Substitutions in a minibinder against ClpS

The starting design is a 76-residue helical minibinder that rests its first and third helices on a mostly helical patch of ClpS, the ATP-dependent Clp protease adapter protein from the PVC group. All structures and outcomes here are computed rather than measured, so read every effect on binding as a prediction.

Target sequence: MPPPDRATVATPWRPLRRGAWRAATQTDTAPETDTQTTTRLAPPWNVVVHDDPVTTMVYVVRVFMEIFDYGRPKAHELMMEVHTTGRAVVWTGDREQAELFVHKLHGKHLLAHLEQSDADS

Starting binder sequence: SAERYMRIGFKLAEKYPARRAKRIFERLIREHGVDPDDIYVRTMRRYLDELIEEERRERRARGDERDDERDDERDQ

Computed backbone of the complex, before any changes:
Amino acid sequence: MPPPDRATVATPWRPLRRGAWRAATQTDTAPETDTQTTTRLAPPWNVVVHDDPVTTMVYVVRVFMEIFDYGRPKAHELMMEVHTTGRAVVWTGDREQAELFVHKLHGKHLLAHLEQSDADS
Amino acid sequence: SAERYMRIGFKLAEKYPARRAKRIFERLIREHGVDPDDIYVRTMRRYLDELIEEERRERRARGDERDDERDDERDQ
Repeated sequence: MPPPDRATVATPWRPLRRGAWRAATQTDTAPETDTQTTTRLAPPWNVVVHDDPVTTMVYVVRVFMEIFDYGRPKAHELMMEVHTTGRAVVWTGDREQAELFVHKLHGKHLLAHLEQSDADS
Repeated sequence: SAERYMRIGFKLAEKYPARRAKRIFERLIREHGVDPDDIYVRTMRRYLDELIEEERRERRARGDERDDERDDERDQ
């Protein structure tokens, strides 16, 4: 029995502000799982972009929208964070996916790397 | 704080051509006495300048040059 209206209609940009980013962010909002135990519950990996004097802010916004499928407001906030603080965590999740995002960001000439979540500190 | 004005600047850039958005943003900063050297104000100003240039390049690439320079000079 198929779901009733898996509409093919895509609403660009609007629902991607947070919970709809199912593929982009694996924020660990479920601390209850921690009660179980935890050696296998490694913290997720962060994709970090650093400020770069060569790339323009408009370009950075476009890259964030393209690679992560973010809406423009989210991409604006991340770009501003990169430029005002020097770096921003732009995506968090499983290591394999984070490595792929860093590779894509390098192909767009951004300064990016992986960093394991601060939950380890 | 200046961060609120930064958010207003982004909304202006979505609603208006970037040159108009910059004029409105600069007037808001002056009218509300926001420090023009604040990191959020300076960064938003640079972003708006980049948008202005990108919009101009896109119009030239499409051959829609007719109003670009006039809007630039008449944006008073």

On binder helix 1, M6 meets target M80, F10 lies against target H76, M79 and M80, and E14 touches target R72. On helix 3, I39, T43 and R46 together cover target M57, M80 and T84. Binder Y47 sits among target M57, V58 and M79 and hydrogen-bonds to H76. Farther along, binder E50 hydrogen-bonds to the target backbone, L51 touches target V58, and E54 and E58 form salt bridges with target R62.

How does F10→Y/R46→V/E58→Y compare with the start? This mutant is inferior by the score, so the start remains the running best. The substitutions alter side chains that met target H76, M79, M80 and M57, and remove a charge that paired with target R62. The mutant cannot be placed reliably, and no single substitution can be blamed.

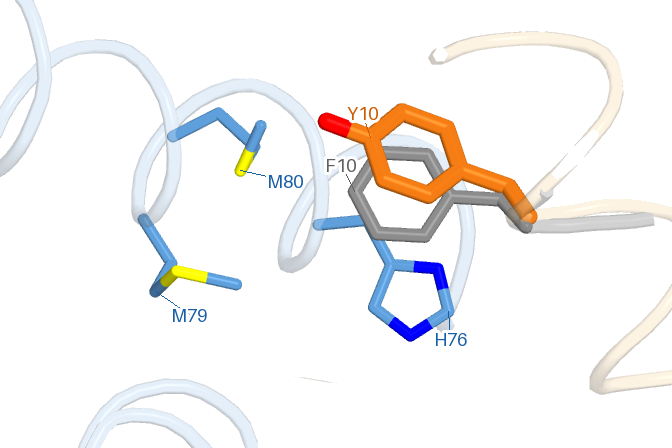
F10→Y is laid onto the earlier pose, with the old side chain gray, the new one orange, and target H76, M79 and M80 blue. These views use one predicted model apiece and draw its polar contacts as dashes; the text goes by what most predictions agree on, which may be fewer bonds.

What does A13→V do in helix 1? It is predicted to improve binding greatly and becomes the running best. Alanine had no stable contact, while valine grazes target H76. Binder M44 also gains contact with target M80, and binder F10 loses target M79. The added bulk may adjust how the helices sit, since so light a touch hardly explains the gain.

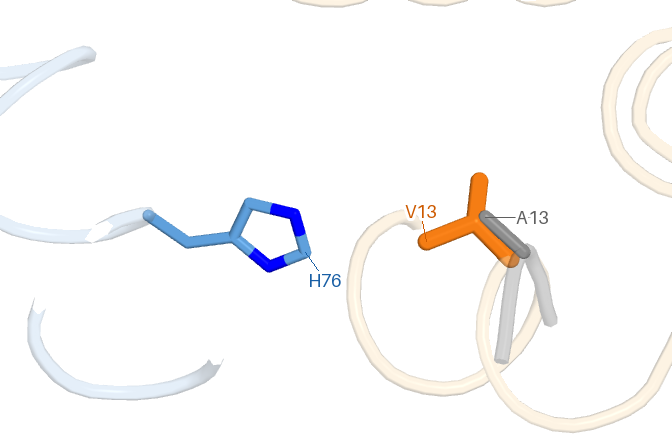
A13→V is shown beside target H76.

What follows from E14→D, one position along? Predicted binding is essentially unchanged, and E14 stays. In the running best, glutamate only brushes target P73, whereas the shorter aspartate forms a salt bridge with target R72. Water may compete well enough for these charges to leave little net benefit.

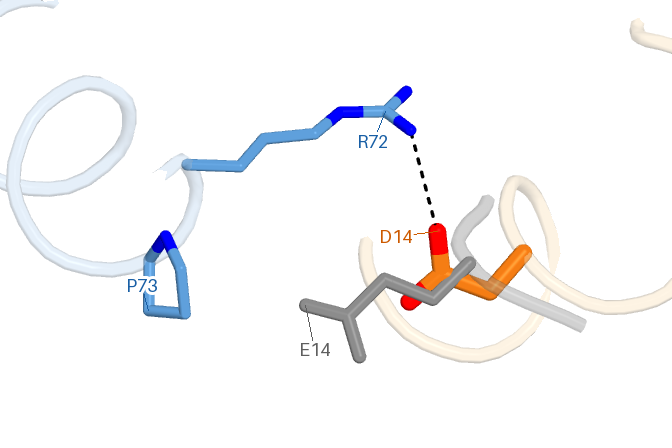
E14→D is shown with target R72 and P73.

How does M6→R fare in helix 1? It is predicted to impair binding and is dropped. Methionine lay against target M80, but arginine finds no lasting partner, although binder F10 picks up target E77. A charged side chain seems a poor match for the nonpolar surface of target M80.

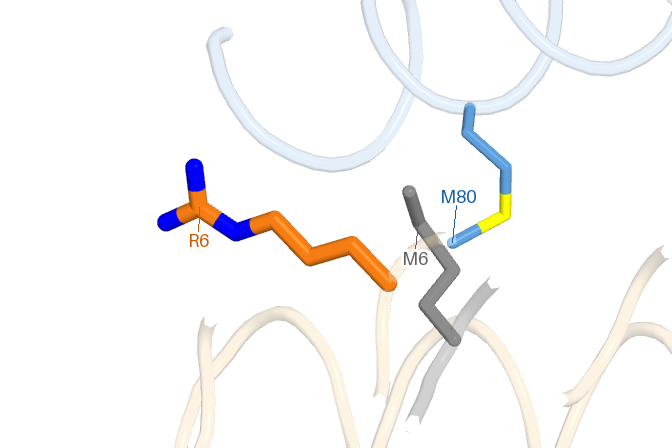
M6→R is shown near target M80.

What about M6→V at the same position? This substitution is predicted to be advantageous and joins V13 in the running best. Valine keeps the contact with target M80, while binder M44 loses it. That fits a preference for nonpolar side chains here, though the contacts do not show why valine outdoes methionine.

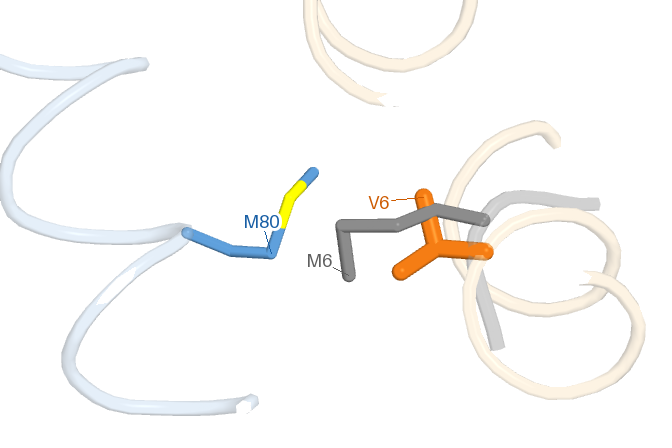
M6→V is shown near target M80.

What is the effect of E50→P in helix 3? Predicted binding is sharply reduced, and E50 is retained. Glutamate rested against target T56 and M57 and hydrogen-bonded to the backbone of target M57 and V58. Proline cannot supply those bonds and tends to disrupt helices, and either fact could explain why no dependable pose emerges.

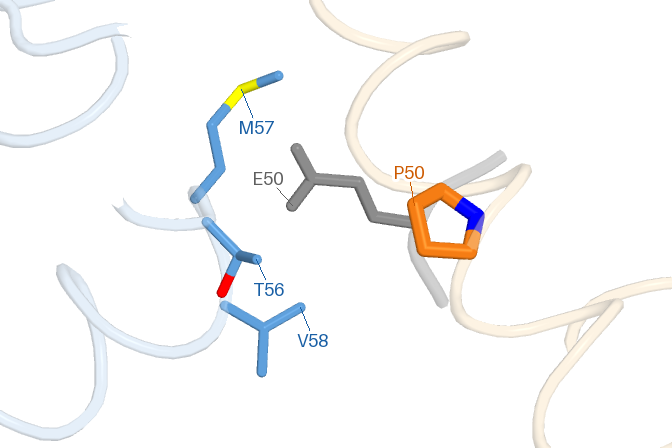
E50→P is shown with target T56, M57 and V58.

How does V6→M/F10→L/T43→A perform? It is superior by the score, and all three substitutions are carried forward. The restored M6 still meets target M80, and L10 keeps target H76 and M80 but lacks phenylalanine's contact with M79. Where T43 pressed on target M80 and T84, A43 lightly touches these two plus M57 and H83. Binder E14 now contacts and hydrogen-bonds to target H76, and binder Y47 reaches target M80. Smaller side chains may let the helices settle closer, but the individual contributions are not separated.

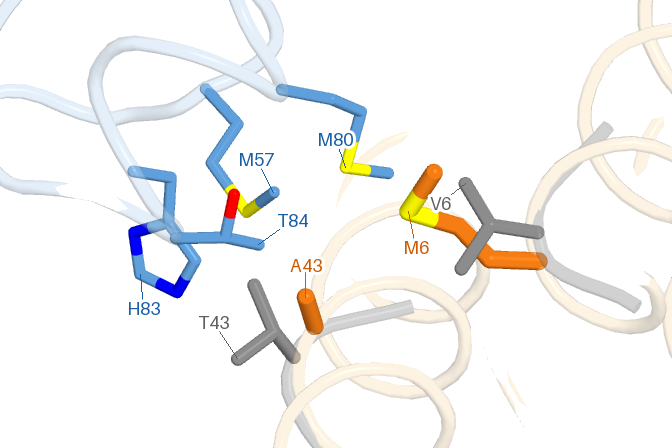
T43→A and V6→M are shown with target M57, M80, H83 and T84, with the old binder laid onto the new pose.

What happens with V13→I/A43→P/R57→E? Predicted binding is reduced, and the running best stands. I13 leans on target H76 in place of valine's backbone hydrogen bond to target R72, and P43 contacts only target H83. Binder position 57 has no regular partner before or after. Binder E14 loses target H76, and binder I39 loses target T84. Proline may distort helix 3, though it is not tested alone.

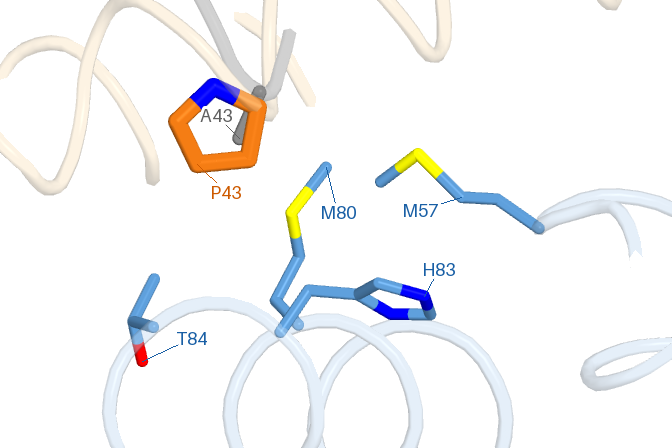
A43→P is shown with target M57, M80, H83 and T84.

What does E3→P do near the start of helix 1? It is predicted to be severely damaging and is discarded. Neither residue makes a lasting contact with the target, yet binder E14 loses its packing and hydrogen bond with target H76. The effect is presumably indirect, perhaps through a change in the shape or placement of the helix.

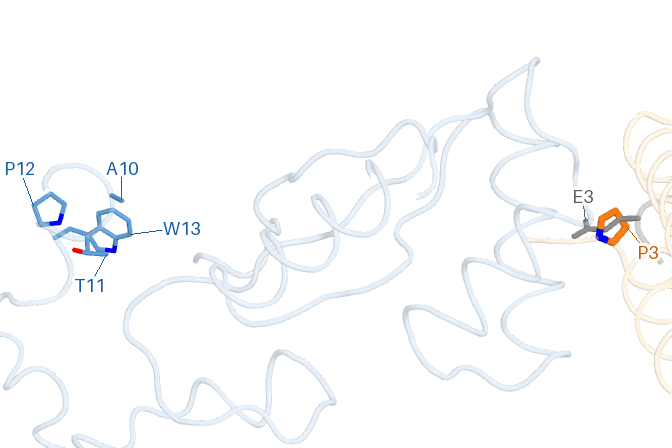
E3→P is shown with target A10, T11, P12 and W13.

How does V13→D/R46→M/Y47→W compare? It is far inferior by the score and is not kept. Previously, V13 bonded through its backbone to target R72, R46 lay along target M57 and H83, and Y47 sat at the center of the patch. Tryptophan might be too bulky there, or aspartate too polar at position 13, but without a trustworthy pose the cause stays open.

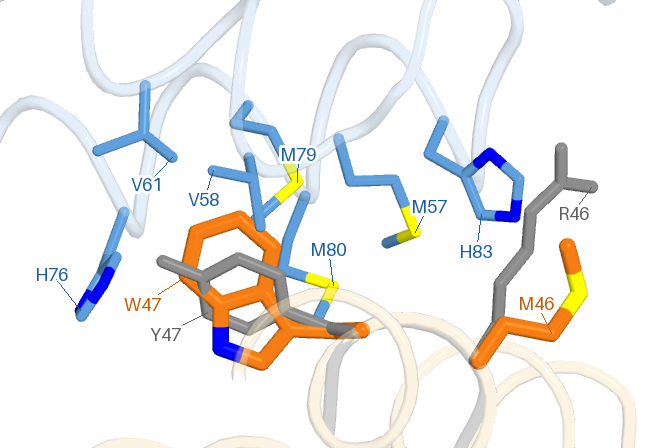
Y47→W and R46→M are laid onto the earlier pose beside target M57, V58, V61, H76, M79, M80 and H83.

What comes of Y47→D on its own? It is predicted to impair binding heavily, so Y47 remains. Tyrosine nestles among target M57, V58, V61, H76, M79 and M80 and hydrogen-bonds to H76, whereas the mutant has no clear placement. A short, charged side chain probably cannot fill this largely nonpolar site and would be costly to bury.

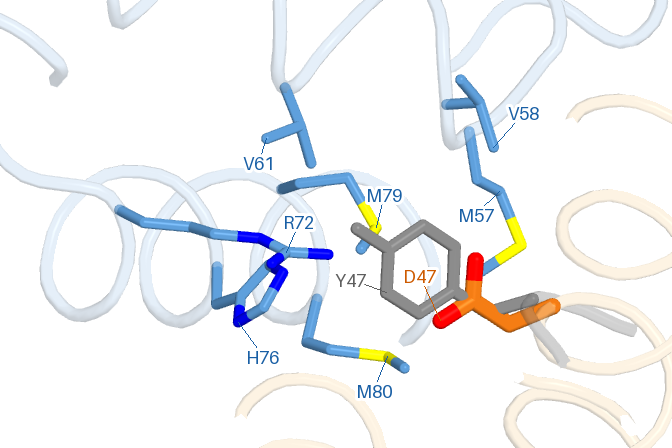
Y47→D is laid onto the earlier pose among target M57, V58, V61, R72, H76, M79 and M80.

And R46→M on its own? It is predicted to be tolerated, with no clear gain, so R46 stays. Methionine touches target M57 and H83 just as arginine did, suggesting that the charge matters little. The loss with V13→D/R46→M/Y47→W therefore more likely involves the other two substitutions.

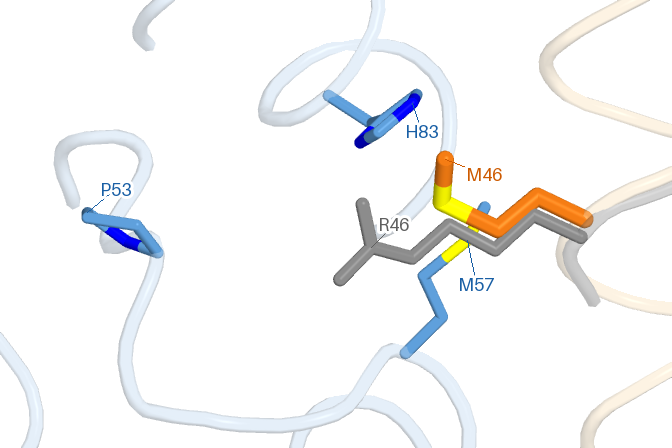
R46→M is shown with target P53, M57 and H83.

Where does V13→I/E14→D/E54→V stand? It is about level by the score and is not adopted. I13 only skims target R72, without valine's backbone bond. D14 trades glutamate's contacts with target P73 and H76 for a salt bridge to target R72. V54 gives up the salt bridge to target R62 and meets target V58. Gains and losses may cancel, or each may be small.

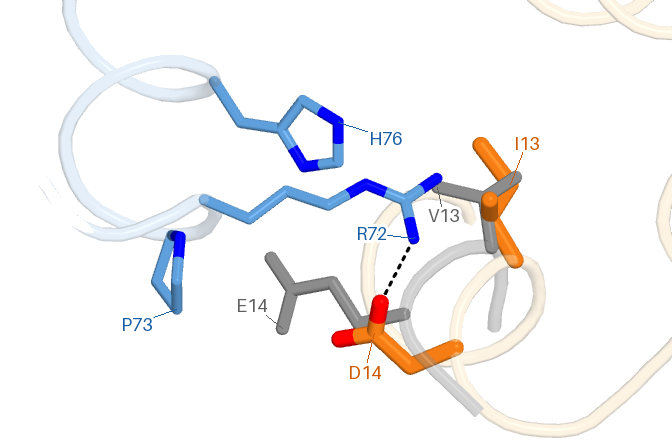
E14→D and V13→I are shown with target R72, P73 and H76.

What is the result of V13→Q? Predicted binding is greatly reduced, and valine is kept. Glutamine just grazes target R72, and the backbone hydrogen bond disappears. Binder L10 also loses target M80, and binder E14 loses its hold on target H76. The longer, polar side chain appears to unsettle this stretch of helix 1.

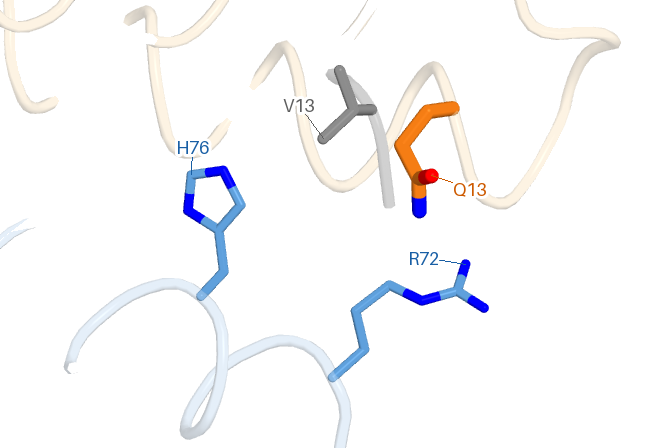
V13→Q is shown with target R72 and H76.

How does E3→F/L10→T/E50→S fare? The combination is predicted to be highly damaging and is set aside. E3 had no consistent contact, but L10 covered target H76 and M80, and E50 bonded to the backbone of target M57 and V58. Threonine offers less nonpolar surface, and serine may be too short for those bonds. With no reliable pose, both explanations are tentative.

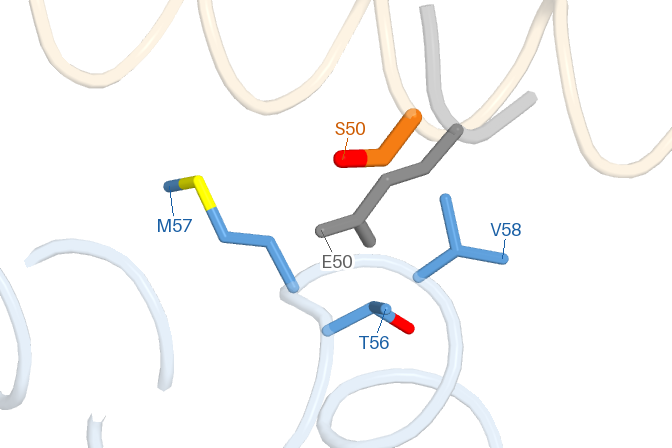
E50→S is shown with target T56, M57 and V58.

What does E3→L do? It leaves predicted binding about the same, and E3 stays. Neither side chain holds on to the target. This suggests that the penalty for E3→P comes from proline itself rather than from the loss of glutamate.

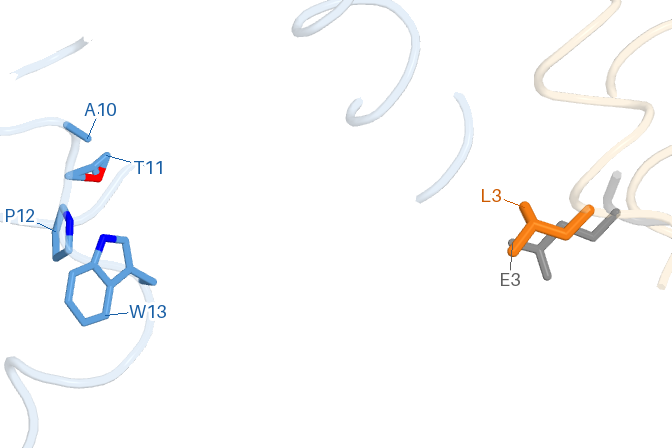
E3→L is shown with target A10, T11, P12 and W13.

How does R46→T compare? It is predicted to be tolerated but does not displace the running best. Threonine keeps arginine's contact with target M57 and loses the one with target H83, which therefore seems dispensable.

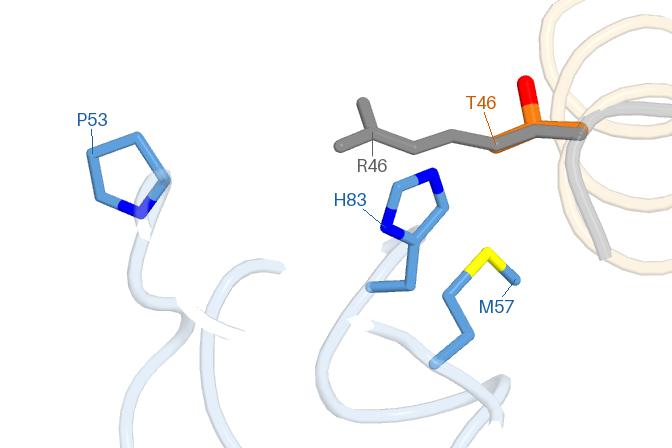
R46→T is shown with target P53, M57 and H83.

The best design overall comes from the V6→M/F10→L/T43→A mutant. It differs from the start by F10→L/A13→V/T43→A, is far superior to it by the score, and has a confidently predicted interface.

Final binder sequence: SAERYMRIGLKLVEKYPARRAKRIFERLIREHGVDPDDIYVRAMRRYLDELIEEERRERRARGDERDDERDDERDQ

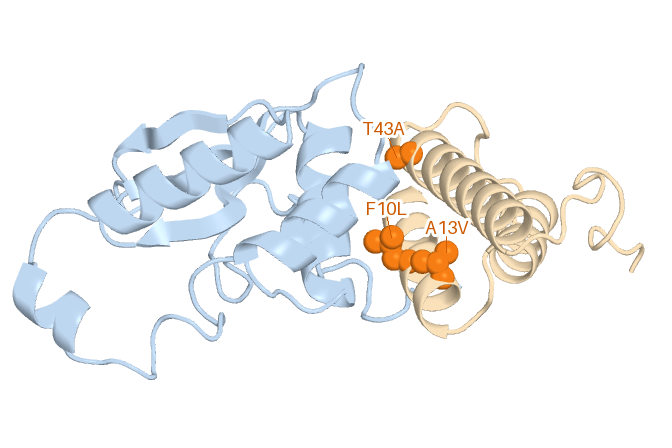
The whole final complex is shown with the target pale blue, the binder pale orange, and the side chains that differ from the start as orange spheres.

Against this target, the predictions favor two anchors on binder helix 3. One is a tyrosine at 47, which fills the methionine-rich patch and hydrogen-bonds to target H76. The other is a glutamate at 50, which reaches the backbone of target M57 and V58. Around them, binder I39 and Y40 meet target T84, L51 meets target V58, and E54 pairs with target R62. Position 46 accepts arginine, methionine or threonine against target M57.

On helix 1, the predictions favor a nonpolar residue at 6 against target M80, and valine at 13 over alanine or glutamine. Either acidic residue serves at 14. Leucine at 10 and a small alanine at 43 on helix 3 are supported only as part of a combination. The choices to avoid are arginine at 6, glutamine at 13, aspartate at 47, and proline in these helices, even at a position with no stable target contact.